# Nanobody substitutions against the Pathogenicity locus protein

The target is a protein annotated as Pathogenicity locus, or possibly one domain of it. Its binding site spans helices and loops, and mixes hydrophobic side chains with charged, mostly acidic ones. The binder is a 115-residue nanobody. All structures and binding outcomes here come from computation rather than measurement.

Target sequence: MRIPGVGKSIAHDLMNIGYHSVDDLKGEDPEEMYSKLCVFQGGHVDRCVLYVFRCAVYFSENEVHDPELLKWWNWKD

Starting nanobody: QLQLVESGGGLVQAGGSMRLSCAASRNVKFATDGWHRQAPGKQRELVAKIIGGLIDYADSVKGRFTISRDNTKNTVYLQMNSLKVEDTAVYYCAALDLKTGRTYWGQGTQVTVSS

Numbering is sequential along each chain and follows no antibody scheme. At the start, binder Ala31 (CDR1), Leu96 and Leu98 (both CDR3) lie against target Trp75, while binder Lys29 and Leu98 meet target Asp77. In CDR2, Lys49 forms a salt bridge with target Asp66, and Ile51 rests on target Asp66 and Glu68. Each trial modifies the working design, meaning the best so far, and is compared with it.

## CDR3 and the neighbouring loops

In trial 1, the L96H and G101A variant is predicted to engage the target more strongly than the starting design. Binder Leu96 lies on target Trp75, whereas histidine meets target Tyr58 and Leu69. Binder Gly101 only grazes Trp75, but alanine sits against target Val57, Tyr58 and Trp75, its methyl plausibly filling a hydrophobic gap. Binder Thr32 also gains target Leu69, and binder Arg102 gains a salt bridge to target Glu61 and a hydrogen bond to the target's Gly27 backbone. The two substitutions cannot be credited separately, and both are carried forward.

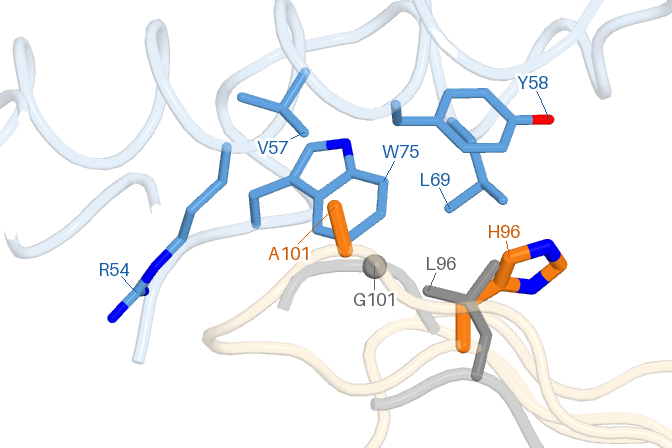
L96H and G101A near target Val57, Tyr58, Leu69 and Trp75, with old side chains gray, new ones orange and target residues blue. These views use one predicted model apiece and draw its polar contacts as dashes; some don't hold up in repeat predictions, and the text doesn't count them.

If the binder takes on T100S and R102S, as in trial 2, its predicted engagement is greatly impaired. Beforehand, binder Thr100 skims target Pro30 and Val57, while binder Arg102 holds target Gly27 and Glu61. The variant cannot be placed reliably, so its contacts are unknown. Serine lacks arginine's reach and charge, making loss of the salt bridge one possible cause.

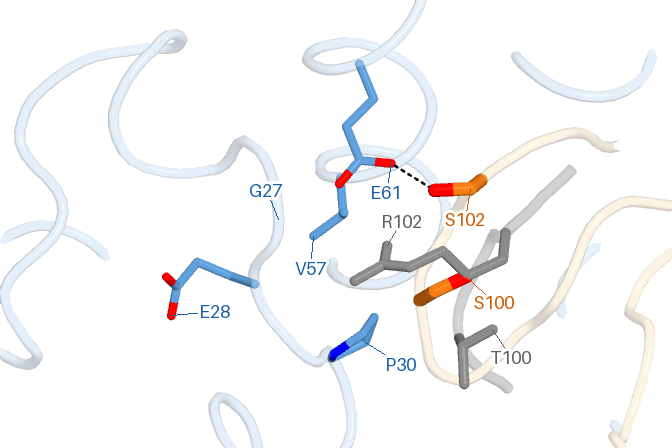
R102S and T100S with target Gly27, Glu28, Pro30, Val57 and Glu61.

Modelled binding under A31Y and T100V, in trial 3, is severely impaired. Binder Ala31 sits directly on target Trp75, and binder Thr100 makes only glancing contact. No dependable pose emerges for the variant. A tyrosine ring may be too large for alanine's space, though the valine could also contribute.

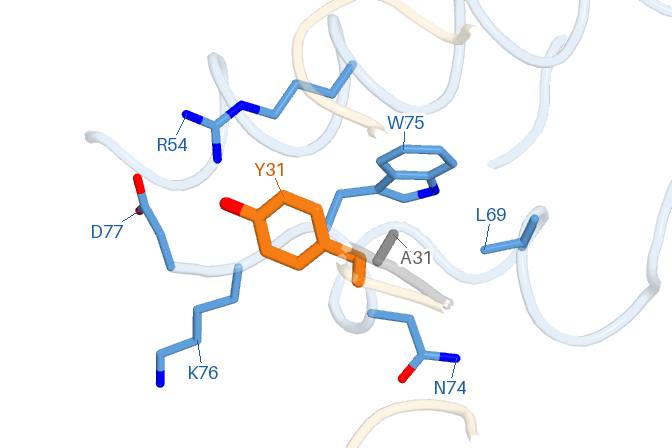
A31Y laid onto the earlier design's pose, near target Leu69, Asn74, Trp75 and Asp77.

Trial 4 assesses L54H with K99D, and the variant is predicted to bind far less strongly than the working design. Binder Leu54 in CDR2 has no consistent partner, and binder Lys99 lightly brushes target Pro30, Arg54 and Asp77. The variant's placement is uncertain. An acid near Asp77 could be repelled, but such sparse contacts do not settle the cause.

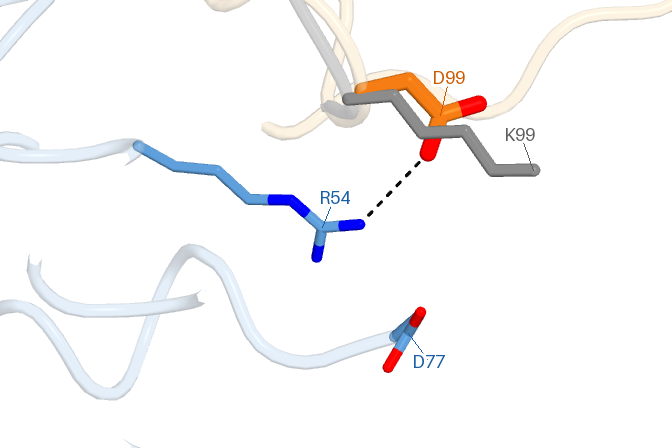
K99D with target Arg54 and Asp77.

## The Leu69 and Trp75 surface and its rim

Trial 5 introduces I51V and H96I, and computed affinity is greatly improved. Binder Ile51 touches target Glu68, Leu69 and Asn74, and the shorter valine keeps the first two. At binder position 96, isoleucine retains histidine's contact with target Tyr58 and exchanges Leu69 for Trp75. A branched hydrocarbon probably suits these aromatic rings better than polar histidine, although either substitution may supply the gain. Both join Ala101 in the working design.

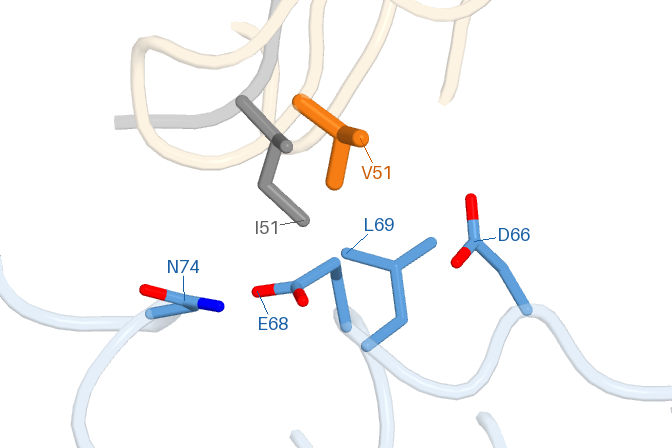
I51V with target Asp66, Glu68, Leu69 and Asn74.

The K99M and T100Y variant of trial 6 is expected to engage the target less strongly than the working design. Binder Lys99 now lies along target Arg54, whereas methionine only brushes target Pro30, Glu31 and Arg54. Binder Tyr100 reaches target Asp29 in place of threonine's faint contacts with Pro30 and Val57. The new ring contact may not compensate for the looser fit and lost charge next to it.

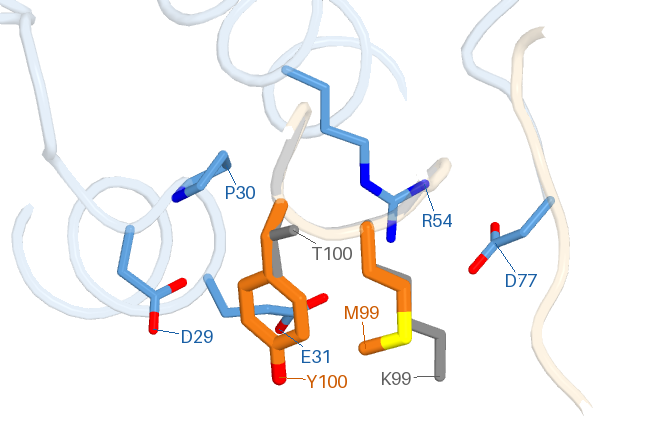
K99M and T100Y among target Asp29, Pro30, Glu31 and Arg54.

With V51M and T100V in trial 7, engagement is predicted to be impaired. Binder Met51 keeps valine's contacts with target Glu68 and Leu69 and extends to Asn74, while binder Val100 stays marginal. Binder Ala101 adds target Arg54, and binder Arg102 adds contact with target Gly27 and a hydrogen bond to the Glu28 backbone. These extra contacts do not explain the decline, though fixing a long, flexible methionine in place may carry a cost.

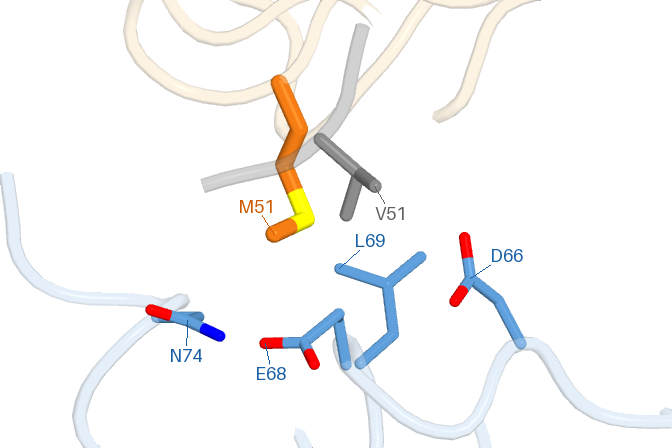
V51M beside target Glu68, Leu69 and Asn74.

Under L98S and T100I, in trial 8, modelled binding is much weaker. Binder Leu98 rests against target Trp75 and Asp77, whereas serine hardly reaches target Arg54 and Trp75. Binder Ile100 remains as peripheral as threonine, and binder Lys29 settles against target Asp77. Uncovering part of the tryptophan is a plausible cause, although L98S is not tested alone.

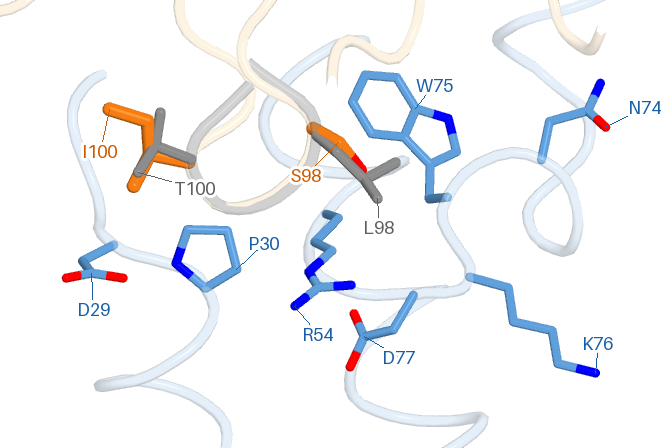
L98S and T100I near target Pro30, Arg54, Trp75 and Asp77.

Trial 9 tests I96L with K99D, and the variant is computed to bind far less strongly. Binder Leu96 meets the same target rings as isoleucine, Tyr58 and Trp75. Binder Asp99 replaces lysine's packing on target Arg54 with a salt bridge, but also brings negative charge close to target Asp77. Repulsion may outweigh the new pairing, and leucine's different branching may also fit less well.

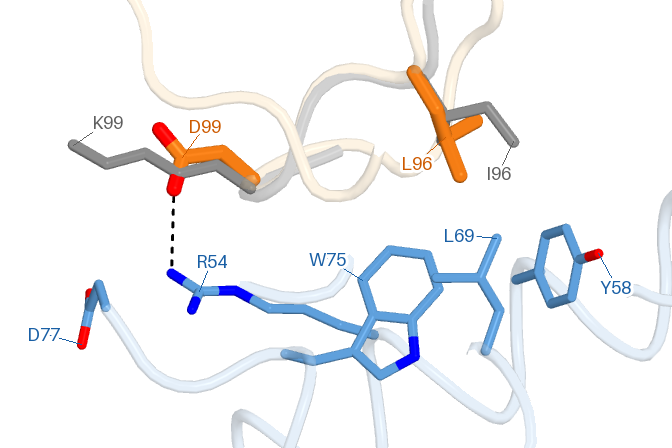
I96L and K99D with target Arg54, Tyr58, Trp75 and Asp77.

Trial 10 introduces A31W and D97M, and predicted affinity falls sharply. Where binder Ala31 touches only target Trp75, tryptophan spreads over target Leu69, Asn74 and Trp75 and hydrogen bonds to the Asn74 backbone. Binder position 97 just grazes Trp75 with either residue. The contacts leave the loss unexplained, but crowding at 31 or an altered CDR3 shape are possibilities.

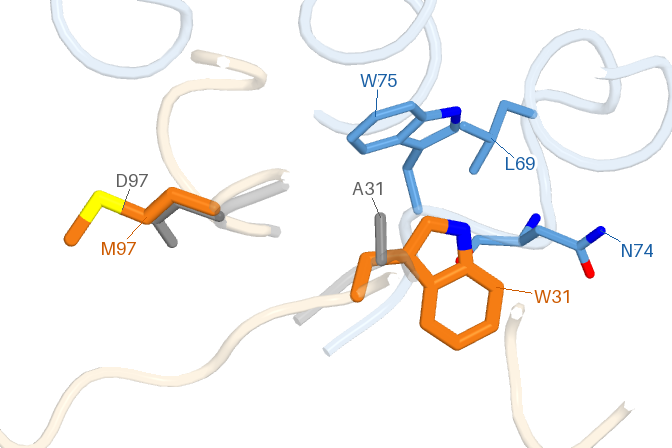
A31W and D97M beside target Leu69, Asn74 and Trp75.

In trial 11, the K99R and T100N variant is modelled as engaging the target about as strongly as the working design. Like lysine, binder Arg99 lies against target Arg54, though it brings the two positive charges close. Binder Asn100 skims target Pro30 and Val57 as threonine does. Keeping a long basic residue beside a small polar one seems tolerated, but the pair is not carried forward.

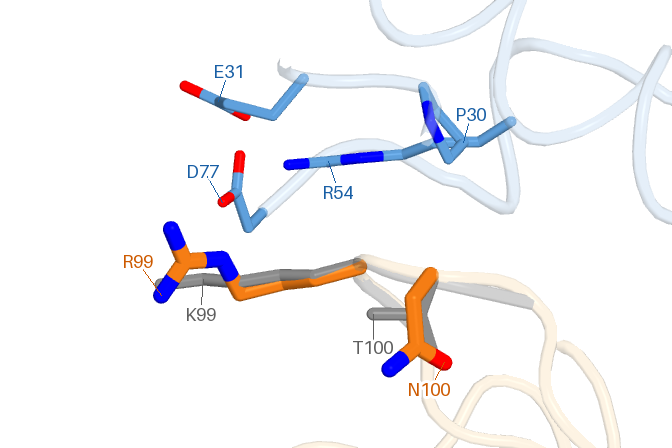
K99R and T100N with target Pro30, Glu31, Arg54 and Asp77.

If the binder takes on T32F and A101Y, as in trial 12, engagement is expected to be greatly impaired. Binder Phe32 keeps threonine's contact with target Leu69. Binder Tyr101 retains alanine's partners and adds target Pro30, Arg54 and a backbone hydrogen bond to Asn62. However, the pose shifts: binder Leu98 leaves target Trp75 and Asp77, and binder Val51 trades target Glu68 for Asn74. Despite new packing by binder Ile96 and Arg102, this suggests that a large ring at 101 pushes the binder out of position.

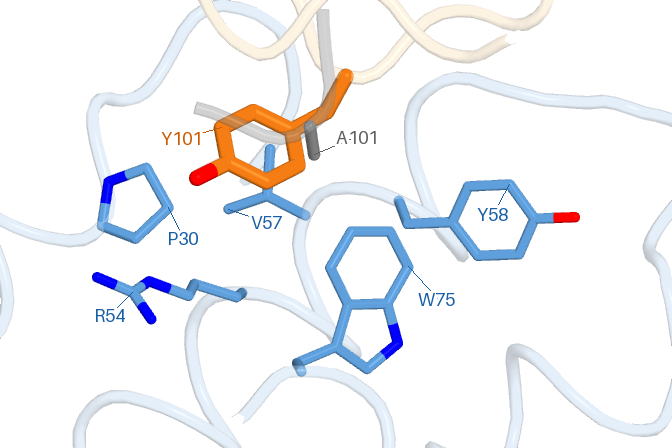
A101Y among target Pro30, Arg54, Val57, Tyr58 and Trp75.

Computed binding under V51W and T100N, in trial 13, is heavily impaired. Binder Trp51 keeps target Glu68 but gives up valine's contact with Leu69 for Asn74. Binder Asn100 still only brushes target Pro30 and Val57. Since T100N is tolerated in trial 11, suspicion falls on tryptophan, which may be too bulky to seat against the target's leucine.

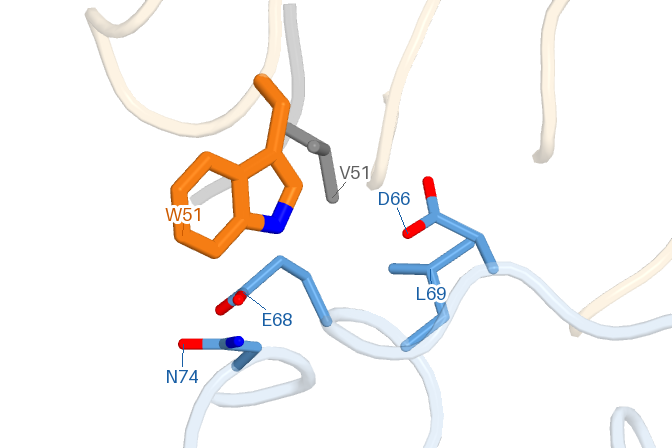
V51W with target Asp66, Glu68, Leu69 and Asn74.

Trial 14 examines A31L with K99W, and the variant is predicted to bind much less strongly. Binder Leu31 adds target Leu69 to alanine's Trp75 contact, while binder Val51 loses Leu69. Binder Trp99 replaces lysine's packing on target Arg54 with faint contacts to Pro30, Arg54 and Asp77. Leucine may compete with Val51 for space, and tryptophan may suit the charged rim poorly.

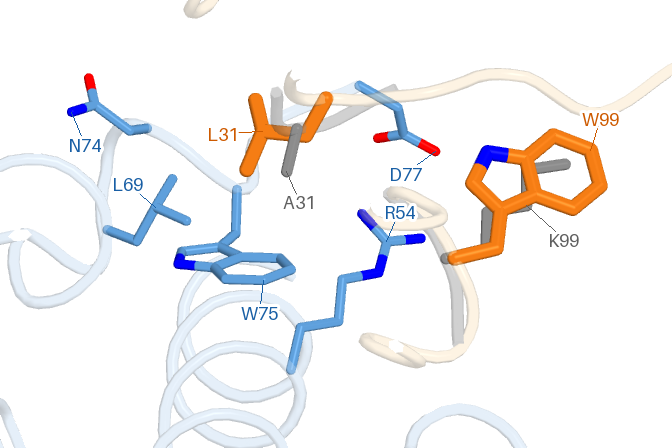
A31L and K99W near target Arg54, Leu69, Trp75 and Asp77.

## The target stretch from Glu61 to Leu69

Trial 15 introduces K99M and R102H, and modelled affinity worsens. Binder Met99 rests on target Asp77 instead of Arg54. Binder His102 touches target Gly27 and makes a hydrogen bond to Glu61 in place of arginine's salt bridge. Both substitutions reduce positive charge, which probably weakens attraction to this acidic surface.

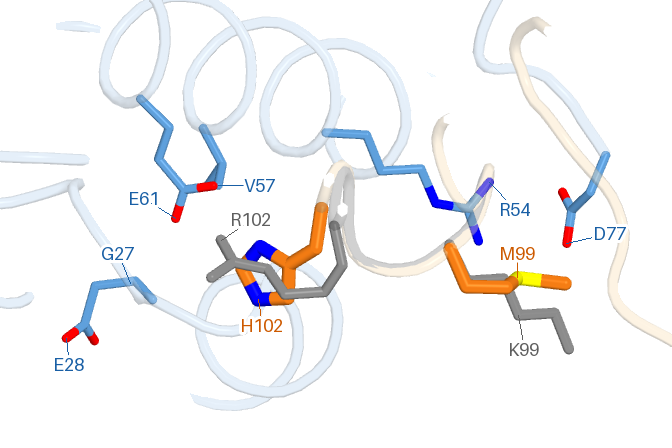
K99M and R102H with target Gly27, Arg54, Glu61 and Asp77.

The K29H and K49Y variant of trial 16 is predicted to engage the target far less strongly than the working design. Binder position 29 scarcely reaches target Asp77 with either residue. Binder Lys49 forms a salt bridge with target Asp66, which tyrosine merely grazes. Losing that pairing is the likeliest explanation, and a new contact between binder Arg102 and target Gly27 does not offset the decline.

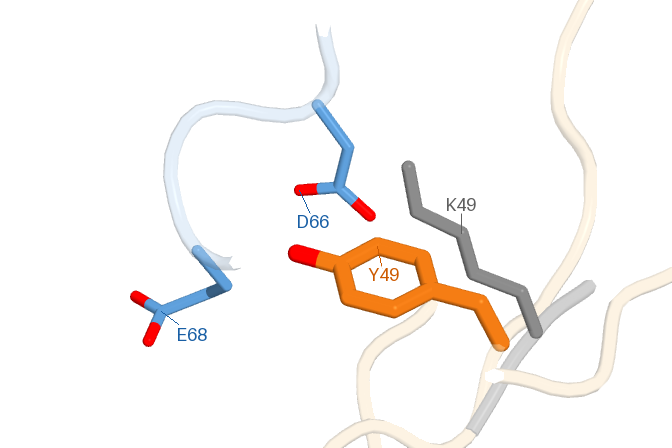
K49Y beside target Asp66 and Glu68.

If the binder takes on T32Y alone, as in trial 17, its predicted engagement is enhanced. Both threonine and tyrosine at this CDR1 position rest on target Leu69, so no new partner accounts for the gain. The ring may cover the leucine more fully while its hydroxyl stays compatible with water. The gain belongs to this one substitution, which is carried forward.

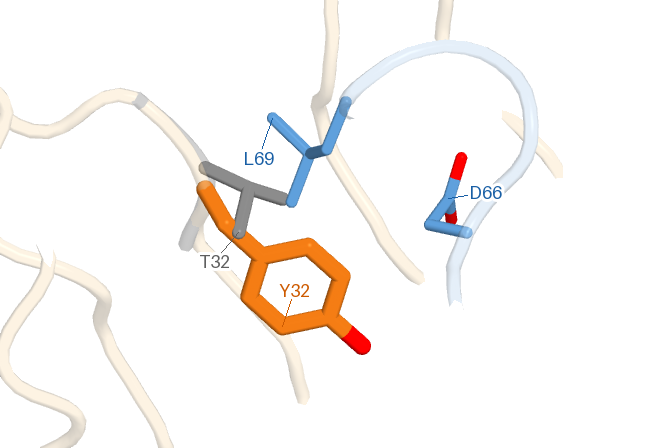
T32Y beside target Asp66 and Leu69.

## The whole interface

The best design overall differs from the start by T32Y, I51V, L96I and G101A. It is predicted to bind far better than the start, and its interface is modelled with confidence.

Final nanobody: QLQLVESGGGLVQAGGSMRLSCAASRNVKFAYDGWHRQAPGKQRELVAKIVGGLIDYADSVKGRFTISRDNTKNTVYLQMNSLKVEDTAVYYCAAIDLKTARTYWGQGTQVTVSS

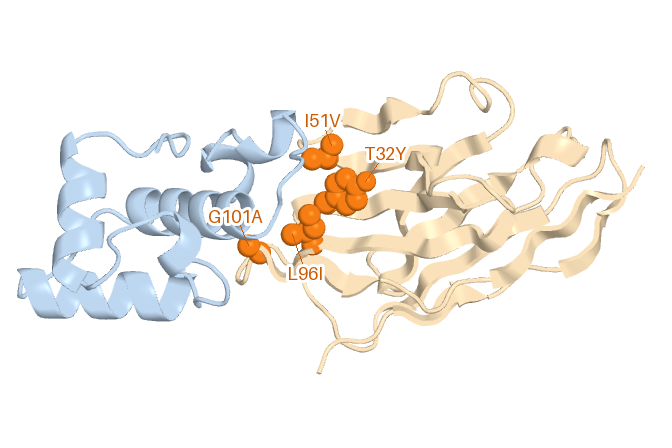
The final complex, with the target pale blue, the binder pale orange and side chains that differ from the start as orange spheres.

The predictions favor compact hydrophobic packing around target Trp75, supplied by binder Ala31, Ile96, Leu98 and Ala101. Ile96 also covers target Tyr58, and Ala101 meets both Tyr58 and Val57. Over target Leu69, they favor tyrosine at binder position 32 and a small valine at 51, with binder Leu54 resting on nearby target Glu68.

Around this core, they favor long basic side chains. Binder Lys49 pairs with target Asp66, and binder Arg102 pairs with target Glu61 while hydrogen bonding to the Glu28 backbone. Lysine or arginine suits binder position 99, and threonine or asparagine suffices at 100.

The predictions argue against bulk at binder positions 31, 51 and 101, a small polar residue at 98, an acid at 99, and loss of positive charge at 49 or 102. These cautions are inferred from paired substitutions. Several poorer variants touch additional target residues, so side chains that fit the space and complement the local charge appear to matter more than extra reach.